# Engineering a nanobody against a DUF2200 protein

The target was the DUF2200 domain-containing protein from Porcincola intestinalis.

Target sequence: MARQSIFDMRVSKIYPLLLQKVERKGRSKEELDATIEWLTGYDMKQVDQDMTYGDFFSHAPAMNPRAELIKGKVCGVQVETIEDPIMQKIRWLDKLVDELSKGKPLDKVLR

Starting nanobody, numbered sequentially rather than by an antibody scheme: QVQLQESGGGLVQAGGSLRLSCAASGNIVSNSLMGWYRQAPGKEREFVAAITSSDSTVYADSVKGRFTISRDNAKNTVYLQMNSLKPEDTAVYYCASLTYDYWGQGTQVTVSS

This is the structural model for those sequences.
């Protein structure tokens, strides 16, 4: 059985997992959605969630230029060292979600 | 080049209200994360409120329940309604399109005791 890459997973599968992560720690859907729009320009209420996750980042309306200020480890990887541009964008969002989940104030999460 | 222009600041007594406006020179308010930040003398700029392109709102804890962010897409304008003002709210208030990193020049709000 070939391993399914995160690029091929649907937004509709991944977004609820991100939401669960932040909500378990008392953060809101509104904070997650603001964080996603900050990073990507997407309005999650209007996005086609049948997109693959790879296409989601590849076709982002407006990747924030301040995303390059996102540093540090998530999922065992220093995000600033990631060479694949799409994987780096995925890990940028993972890092911001991790920060929300750990109680970081929104003004420090949005760089 | 889009420009953001804040207005509505001024001097107000504690407990009073002000409404700030932020007009954009381009059609940007409907399609970006818009926000208000503030900076008091000698302090770092701090987040106040943001509104998503789908009208979801988030607030700093220090203003929750007292401030309301809103927008009027037809006027390409974002608002900050500030009620129950305290001297601690004294600052220069900045409007921003956070998605595109555009910032206004700021408007002074002074709350006297």
């Amino acid at each position: 059985m070939a391993r399914q890459s995160i690029f091929d997973m649907r937004v509709s599968k991944i977004y609820p997992l991100l939401l669960q992560k932040v909500e378990r720690k008392g953060r809101s859907k509104e904070e997650l959605d603001a964080t996603i729009e900050w990073l990507t320009g997407y309005d999650m209420k209007q996005v086609d969630q049948d997109m693959t996750y790879g296409d989601f980042f590849s076709h982002a309306p407006a990747m924030n230029p301040r995303a390059e200020l996102i540093k540090g480890k998530v999922c065992g990887v220093q995000v600033e060292t990631i060479e694949d541009p799409i994987m780096q964008k995925i890990r940028w969002l993972d890092k911001l979600v991790d920060e929300l989940s750990k109680g970081k104030p929104l003004d420090k999460v949005l760089r | 080049q889009v420009q953001l222009q804040e207005s509505g600041g001024g001097l107000v007594q504690a407990g009073g209200s002000l409404r700030l406006s932020c007009a954009a020179s381009g059609n940007i308010v409907s399609n970006s994360l818009m926000g208000w930040y503030r900076q008091a003398p000698g302090k770092e700029r701090e987040f106040v409120a943001a509104i998503t392109s789908s009208d979801s709102t988030v607030y700093a804890d220090s203003v929750k329940g007292r401030f309301t962010i809103s927008r009027d897409n037809a006027k390409n304008t974002v608002y900050l309604q500030m009620n129950s003002l305290k001297p601690e709210d004294t600052a220069v208030y900045y409007c921003a399109s956070l998605t595109y990193d555009y910032w206004g020049q700021g408007t002074q709000v002074t709350v006297s005791s």

All structures and changes in binding were computed predictions, not measurements.

## CDR3 near target W38 and N64

The first mutant, T99I, scored below the starting design. Binder T99 had only grazed target E37, G41, A62 and N64, and with isoleucine the complex could not be modelled reliably. Such light contacts did not explain the loss, and threonine stayed.

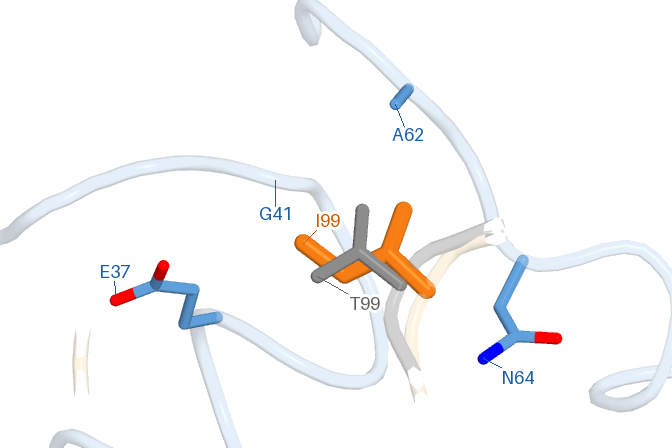
T99I is shown with target E37, G41, A62 and N64, with the old side chain gray, the new one orange and target residues blue. Throughout, dashed lines are the polar contacts of just the one model drawn; some don't hold up in repeat predictions, and the text doesn't count them.

L98I was predicted to strengthen binding greatly. Binder L98 had made a backbone hydrogen bond to target N64, whereas I98 lay against target W38. Framework Y37 of the binder gained hydrogen bonds to W38 and to the backbone of target L110 and R111, while binder S56, Y100 and D101 lost contact with target E30, A62 and R66, respectively. Branching closer to the backbone probably reseated the loop around the large, hydrophobic tryptophan ring. This became the best design so far.

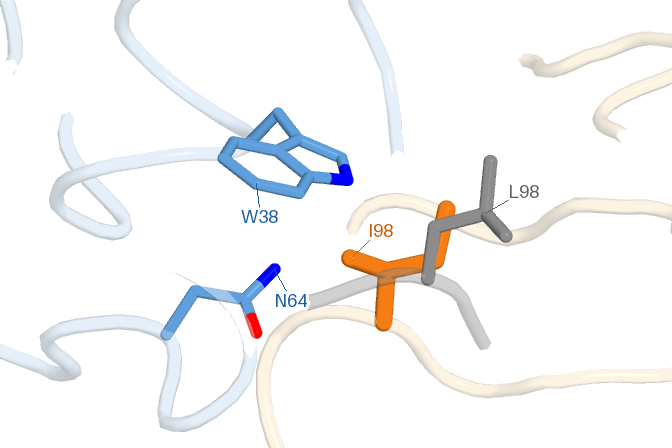
L98I is shown with target W38 and N64.

## CDR1 against the helix bearing target E37 and W38

Added to L98I, L33S lowered predicted affinity sharply. Binder L33 had rested on target E37 and W38, and the serine mutant had no dependable binding mode. Exchanging nonpolar contact for a hydroxyl that needs a partner may have been costly.

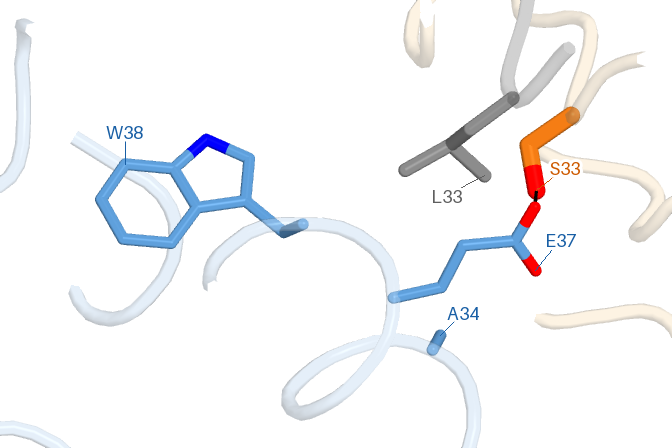
L33S is shown with target A34, E37 and W38.

L33R also scored far below the best design so far and gave no trustworthy model. Arginine can pair with glutamate, but the nearness of target E37 was not enough. The long, charged side chain may have fitted poorly where leucine had met target W38.

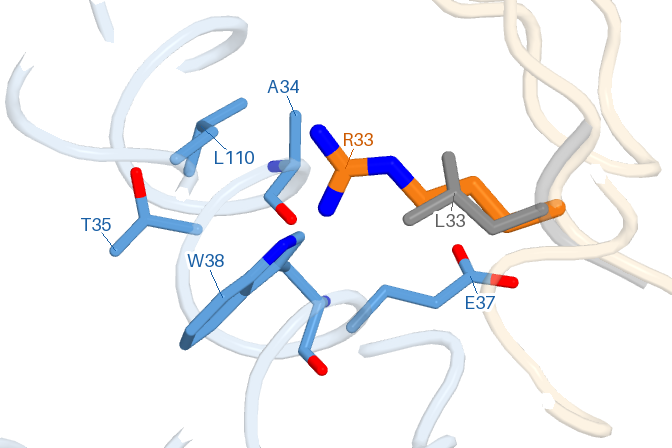
L33R, laid onto the earlier design's pose, is shown with target A34, T35, E37, W38 and L110.

L33G was superior by the score and was carried forward with L98I. The leucine contacts gave way to a hydrogen bond from the G33 backbone to target E37, which binder I98 now touched too. Binder Y37 lost its bonds to target L110 and R111, and binder D101 left target P65. Having no side chain perhaps allowed a close approach, or a backbone shape, that even serine could not manage.

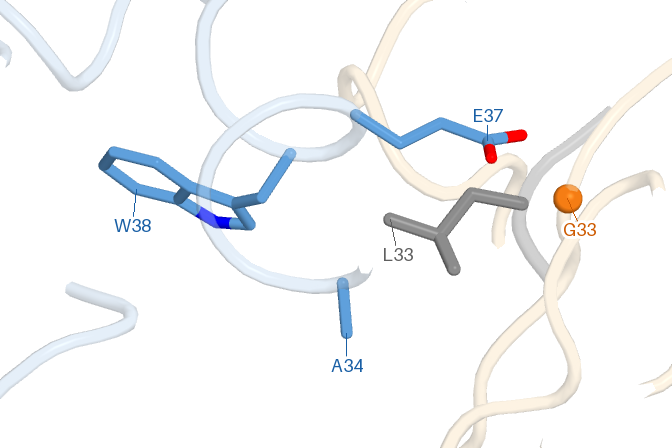
L33G is shown with target A34, E37 and W38.

## The CDR loops around target N64 and E37

Y100Q raised predicted affinity and joined L33G+L98I in the best design so far. Binder Y100 had by then been lying against target P65 and R66. Glutamine kept contact with R66, packed against target N64, and hydrogen-bonded to both N64 and the backbone of target R111. Neighbouring binder T99 also gained a backbone bond to N64. A flexible amide, able to donate and accept hydrogen bonds, seemed to suit this polar patch better than an aromatic ring.

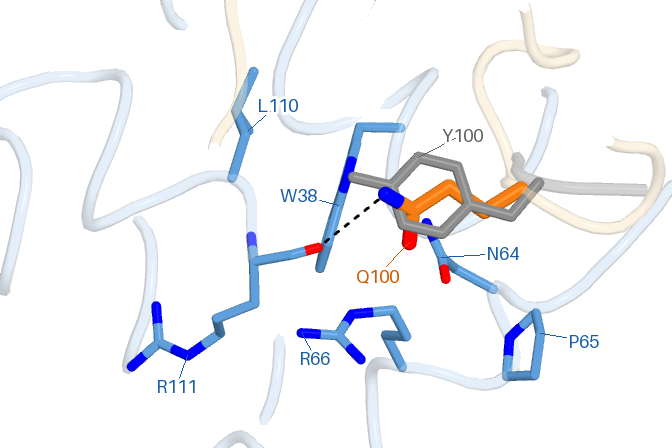
Y100Q is shown with target W38, N64, P65, R66, L110 and R111.

In CDR2, S53R was predicted to weaken binding greatly. Binder S53 had bonded to target E37 through both backbone and hydroxyl, and had touched target D43. Arginine kept the backbone bond and lay against both acidic residues without forming a salt bridge. The hydroxyl bond disappeared, as did the bond from binder Q100 to target N64, so accommodating arginine may have disturbed the interface further away.

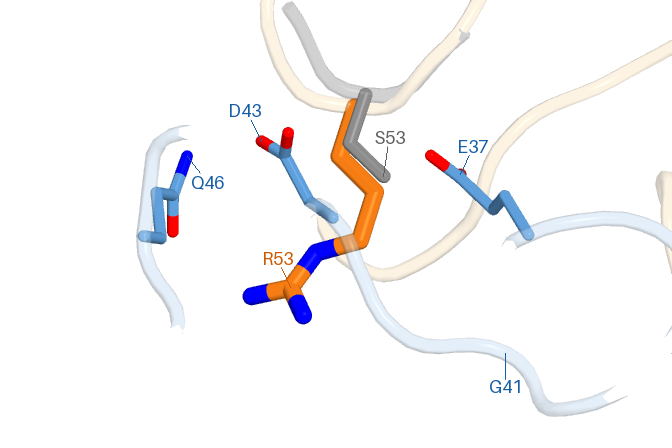
S53R is shown with target E37, G41, D43 and Q46.

The reversion G33L scored far below the best design so far. Leucine again covered target E37 and W38, and binder D101 regained target P65, but the backbone bond from position 33 was lost. Binder I98 also left target E37, and binder T99 lost its contact with target A62 and its bond to N64. Bulk in CDR1 apparently kept CDR3 from settling.

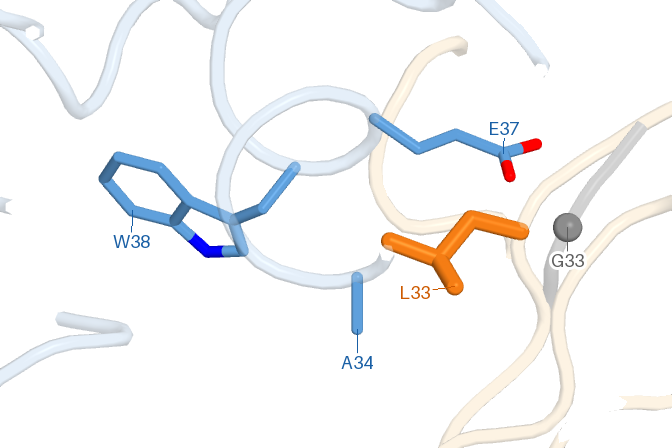
G33L is shown with target A34, E37 and W38.

With T99S, predicted affinity was much lower. Like threonine, serine touched target A62 and N64 and made a backbone bond to N64, and it even added a bond to the A62 backbone. The contacts did not explain the result, although threonine's methyl group may have helped to shape the loop.

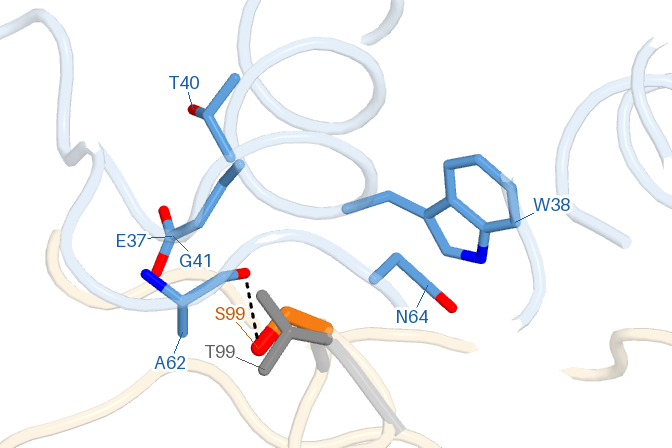
T99S is shown with target E37, W38, T40, G41, A62 and N64.

## The CDR2 turn and its following strand

V58P was inferior by the score. Binder V58 had nestled among target E31, A34 and L106, of which proline reached only L106. Binder D61 gained a backbone bond to target D107 but brought its own negative charge close, while a similar repulsion from binder E46 disappeared. Binder Q100 lost its bond to target N64. Reduced packing was a plausible cause of the decline.

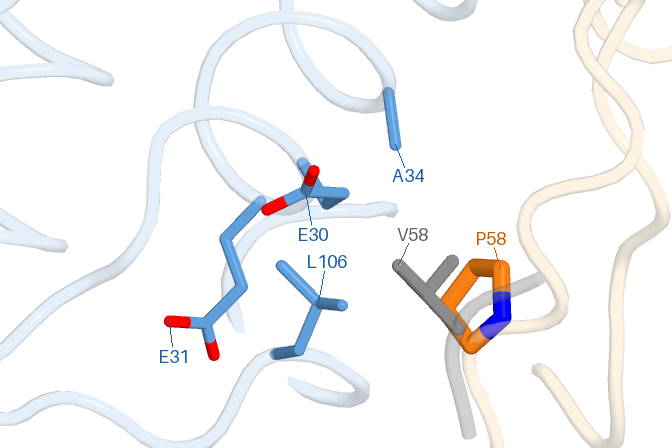
V58P is shown with target E30, E31, A34 and L106.

D55G left predicted affinity about the same and was not retained. Neither aspartate nor glycine made a lasting contact with the target, which probably explained the tolerance.

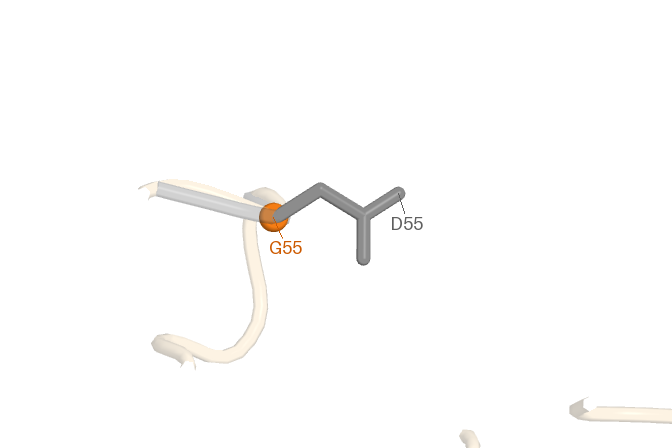
D55G is shown with no target residue near enough to draw.

V58A was predicted to weaken binding substantially. Alanine lost target E31 and only brushed A34 and L106, and the bond from binder Q100 to target N64 was again absent. Together with the proline mutant, this suggested that valine's branched, nonpolar side chain was needed to span the target helices here.

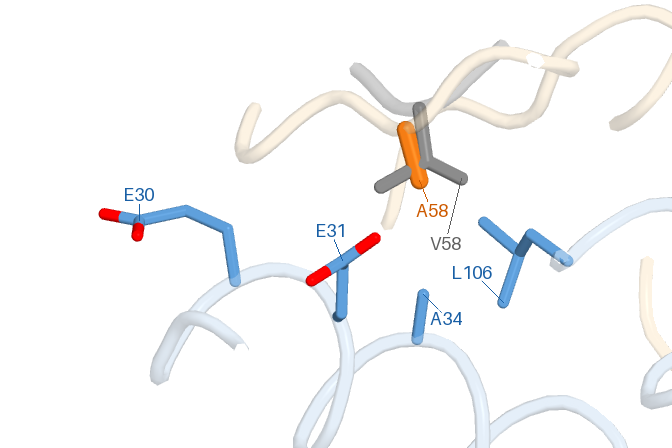
V58A is shown with target E30, E31, A34 and L106.

## Loop positions surrounding target E37

G33F scored far below the best design so far. The ring lay across target A34, E37 and W38, replacing glycine's backbone bond to E37. Binder Y37 and D101 gained contacts with target R111 and P65, but binder S53, S54 and V58 lost their packing against target D43, K45 and E31, respectively. The ring seemingly acted as a wedge that loosened CDR2.

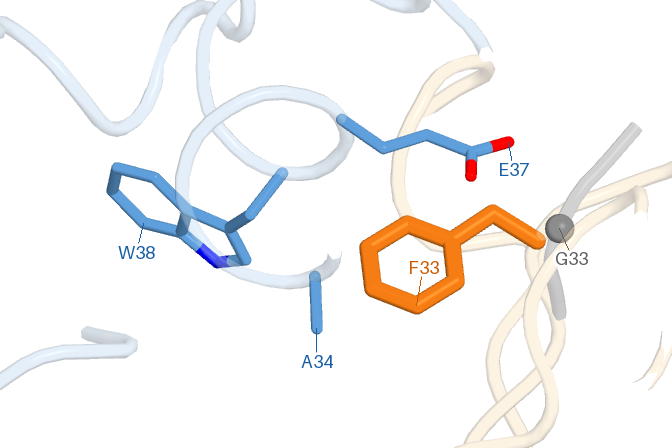
G33F is shown with target A34, E37 and W38.

Predicted affinity fell steeply with T99Y. Threonine had fitted against target A62 and N64, whereas the tyrosine mutant could not be placed with confidence. Since isoleucine and serine had also scored below threonine, the site may have required its particular combination of size, branching and polarity.

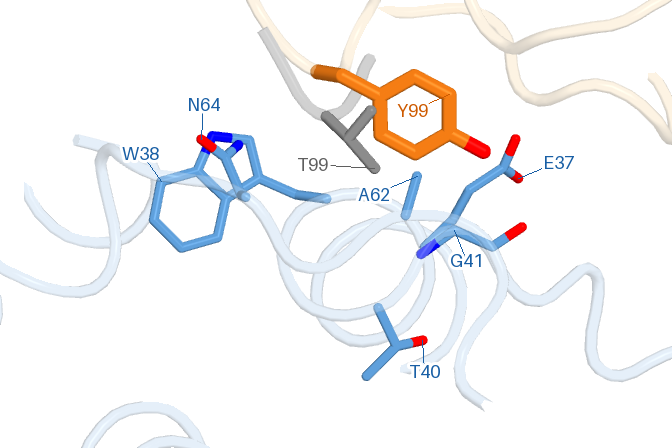
T99Y is shown with target E37, W38, T40, G41, A62 and N64.

The CDR1 replacement S32K scored level with the best design so far and was not adopted. Serine and lysine alike only skimmed target E37, so the added positive charge apparently found no firm partner. Binder T99 lost its packing against target N64 without evident cost.

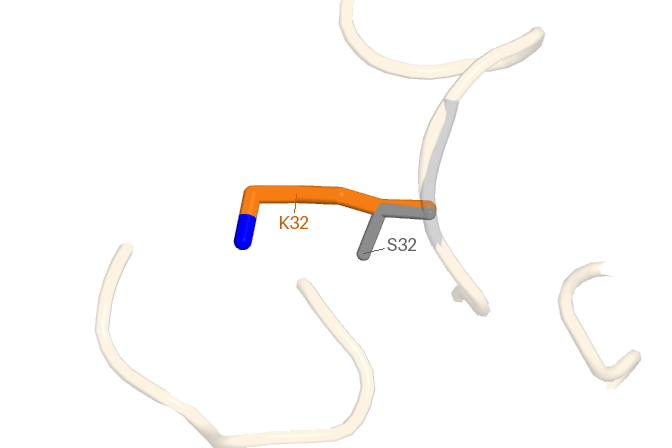
S32K is shown with no target residue close enough to include.

S53L left predicted binding essentially unchanged, and serine was kept. Leucine preserved the backbone bond to target E37 and packed against E37 and D43, while binder T52 gained contact with E37. This packing may have offset the missing hydroxyl bond. Arginine had lacked that bond too, so its penalty more likely arose from its length or charge.

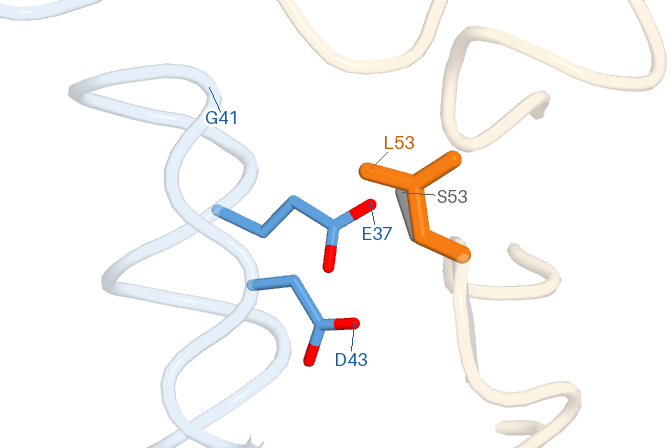
S53L is shown with target E37, G41 and D43.

## The interface as a whole

The best design overall was L33G+L98I+Y100Q, which scored far above the starting nanobody and had a confidently predicted interface.

Final sequence: QVQLQESGGGLVQAGGSLRLSCAASGNIVSNSGMGWYRQAPGKEREFVAAITSSDSTVYADSVKGRFTISRDNAKNTVYLQMNSLKPEDTAVYYCASITQDYWGQGTQVTVSS

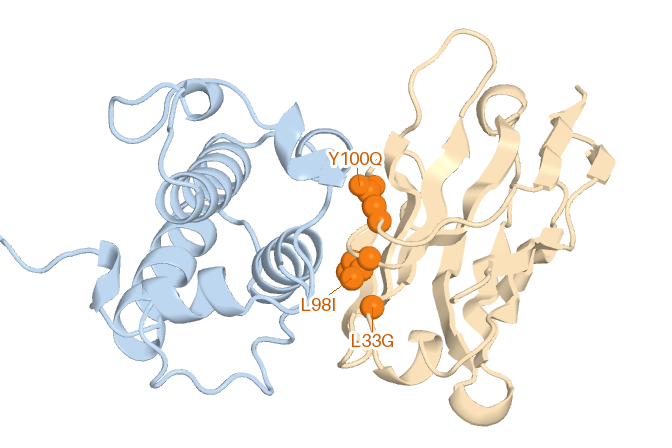
The final complex is shown with the target pale blue, the binder pale orange and the replacements L33G+L98I+Y100Q as orange spheres.

The predictions favored a binder that sat closely against target E37 and W38. That meant glycine at binder position 33, backbone bonds to E37 from positions 33 and 53, a branched hydrophobic isoleucine at 98, and framework Y37 bonded to W38. Around target N64, they favored threonine at binder position 99 and a hydrogen-bonding glutamine at 100. Valine was preferred at binder position 58, bridging target E31, A34 and L106. Binder F47 also lay against target L106, D107 and L110, and binder S54 bonded to target D43, although neither position was varied.

By the same predictions, the replacements to avoid were any tested side chain at binder position 33, arginine at 53, proline or alanine at 58, and even conservative changes at 99. S32K, S53L and D55G were tolerated without benefit, and simply placing a positive charge near target E37 brought no predicted gain.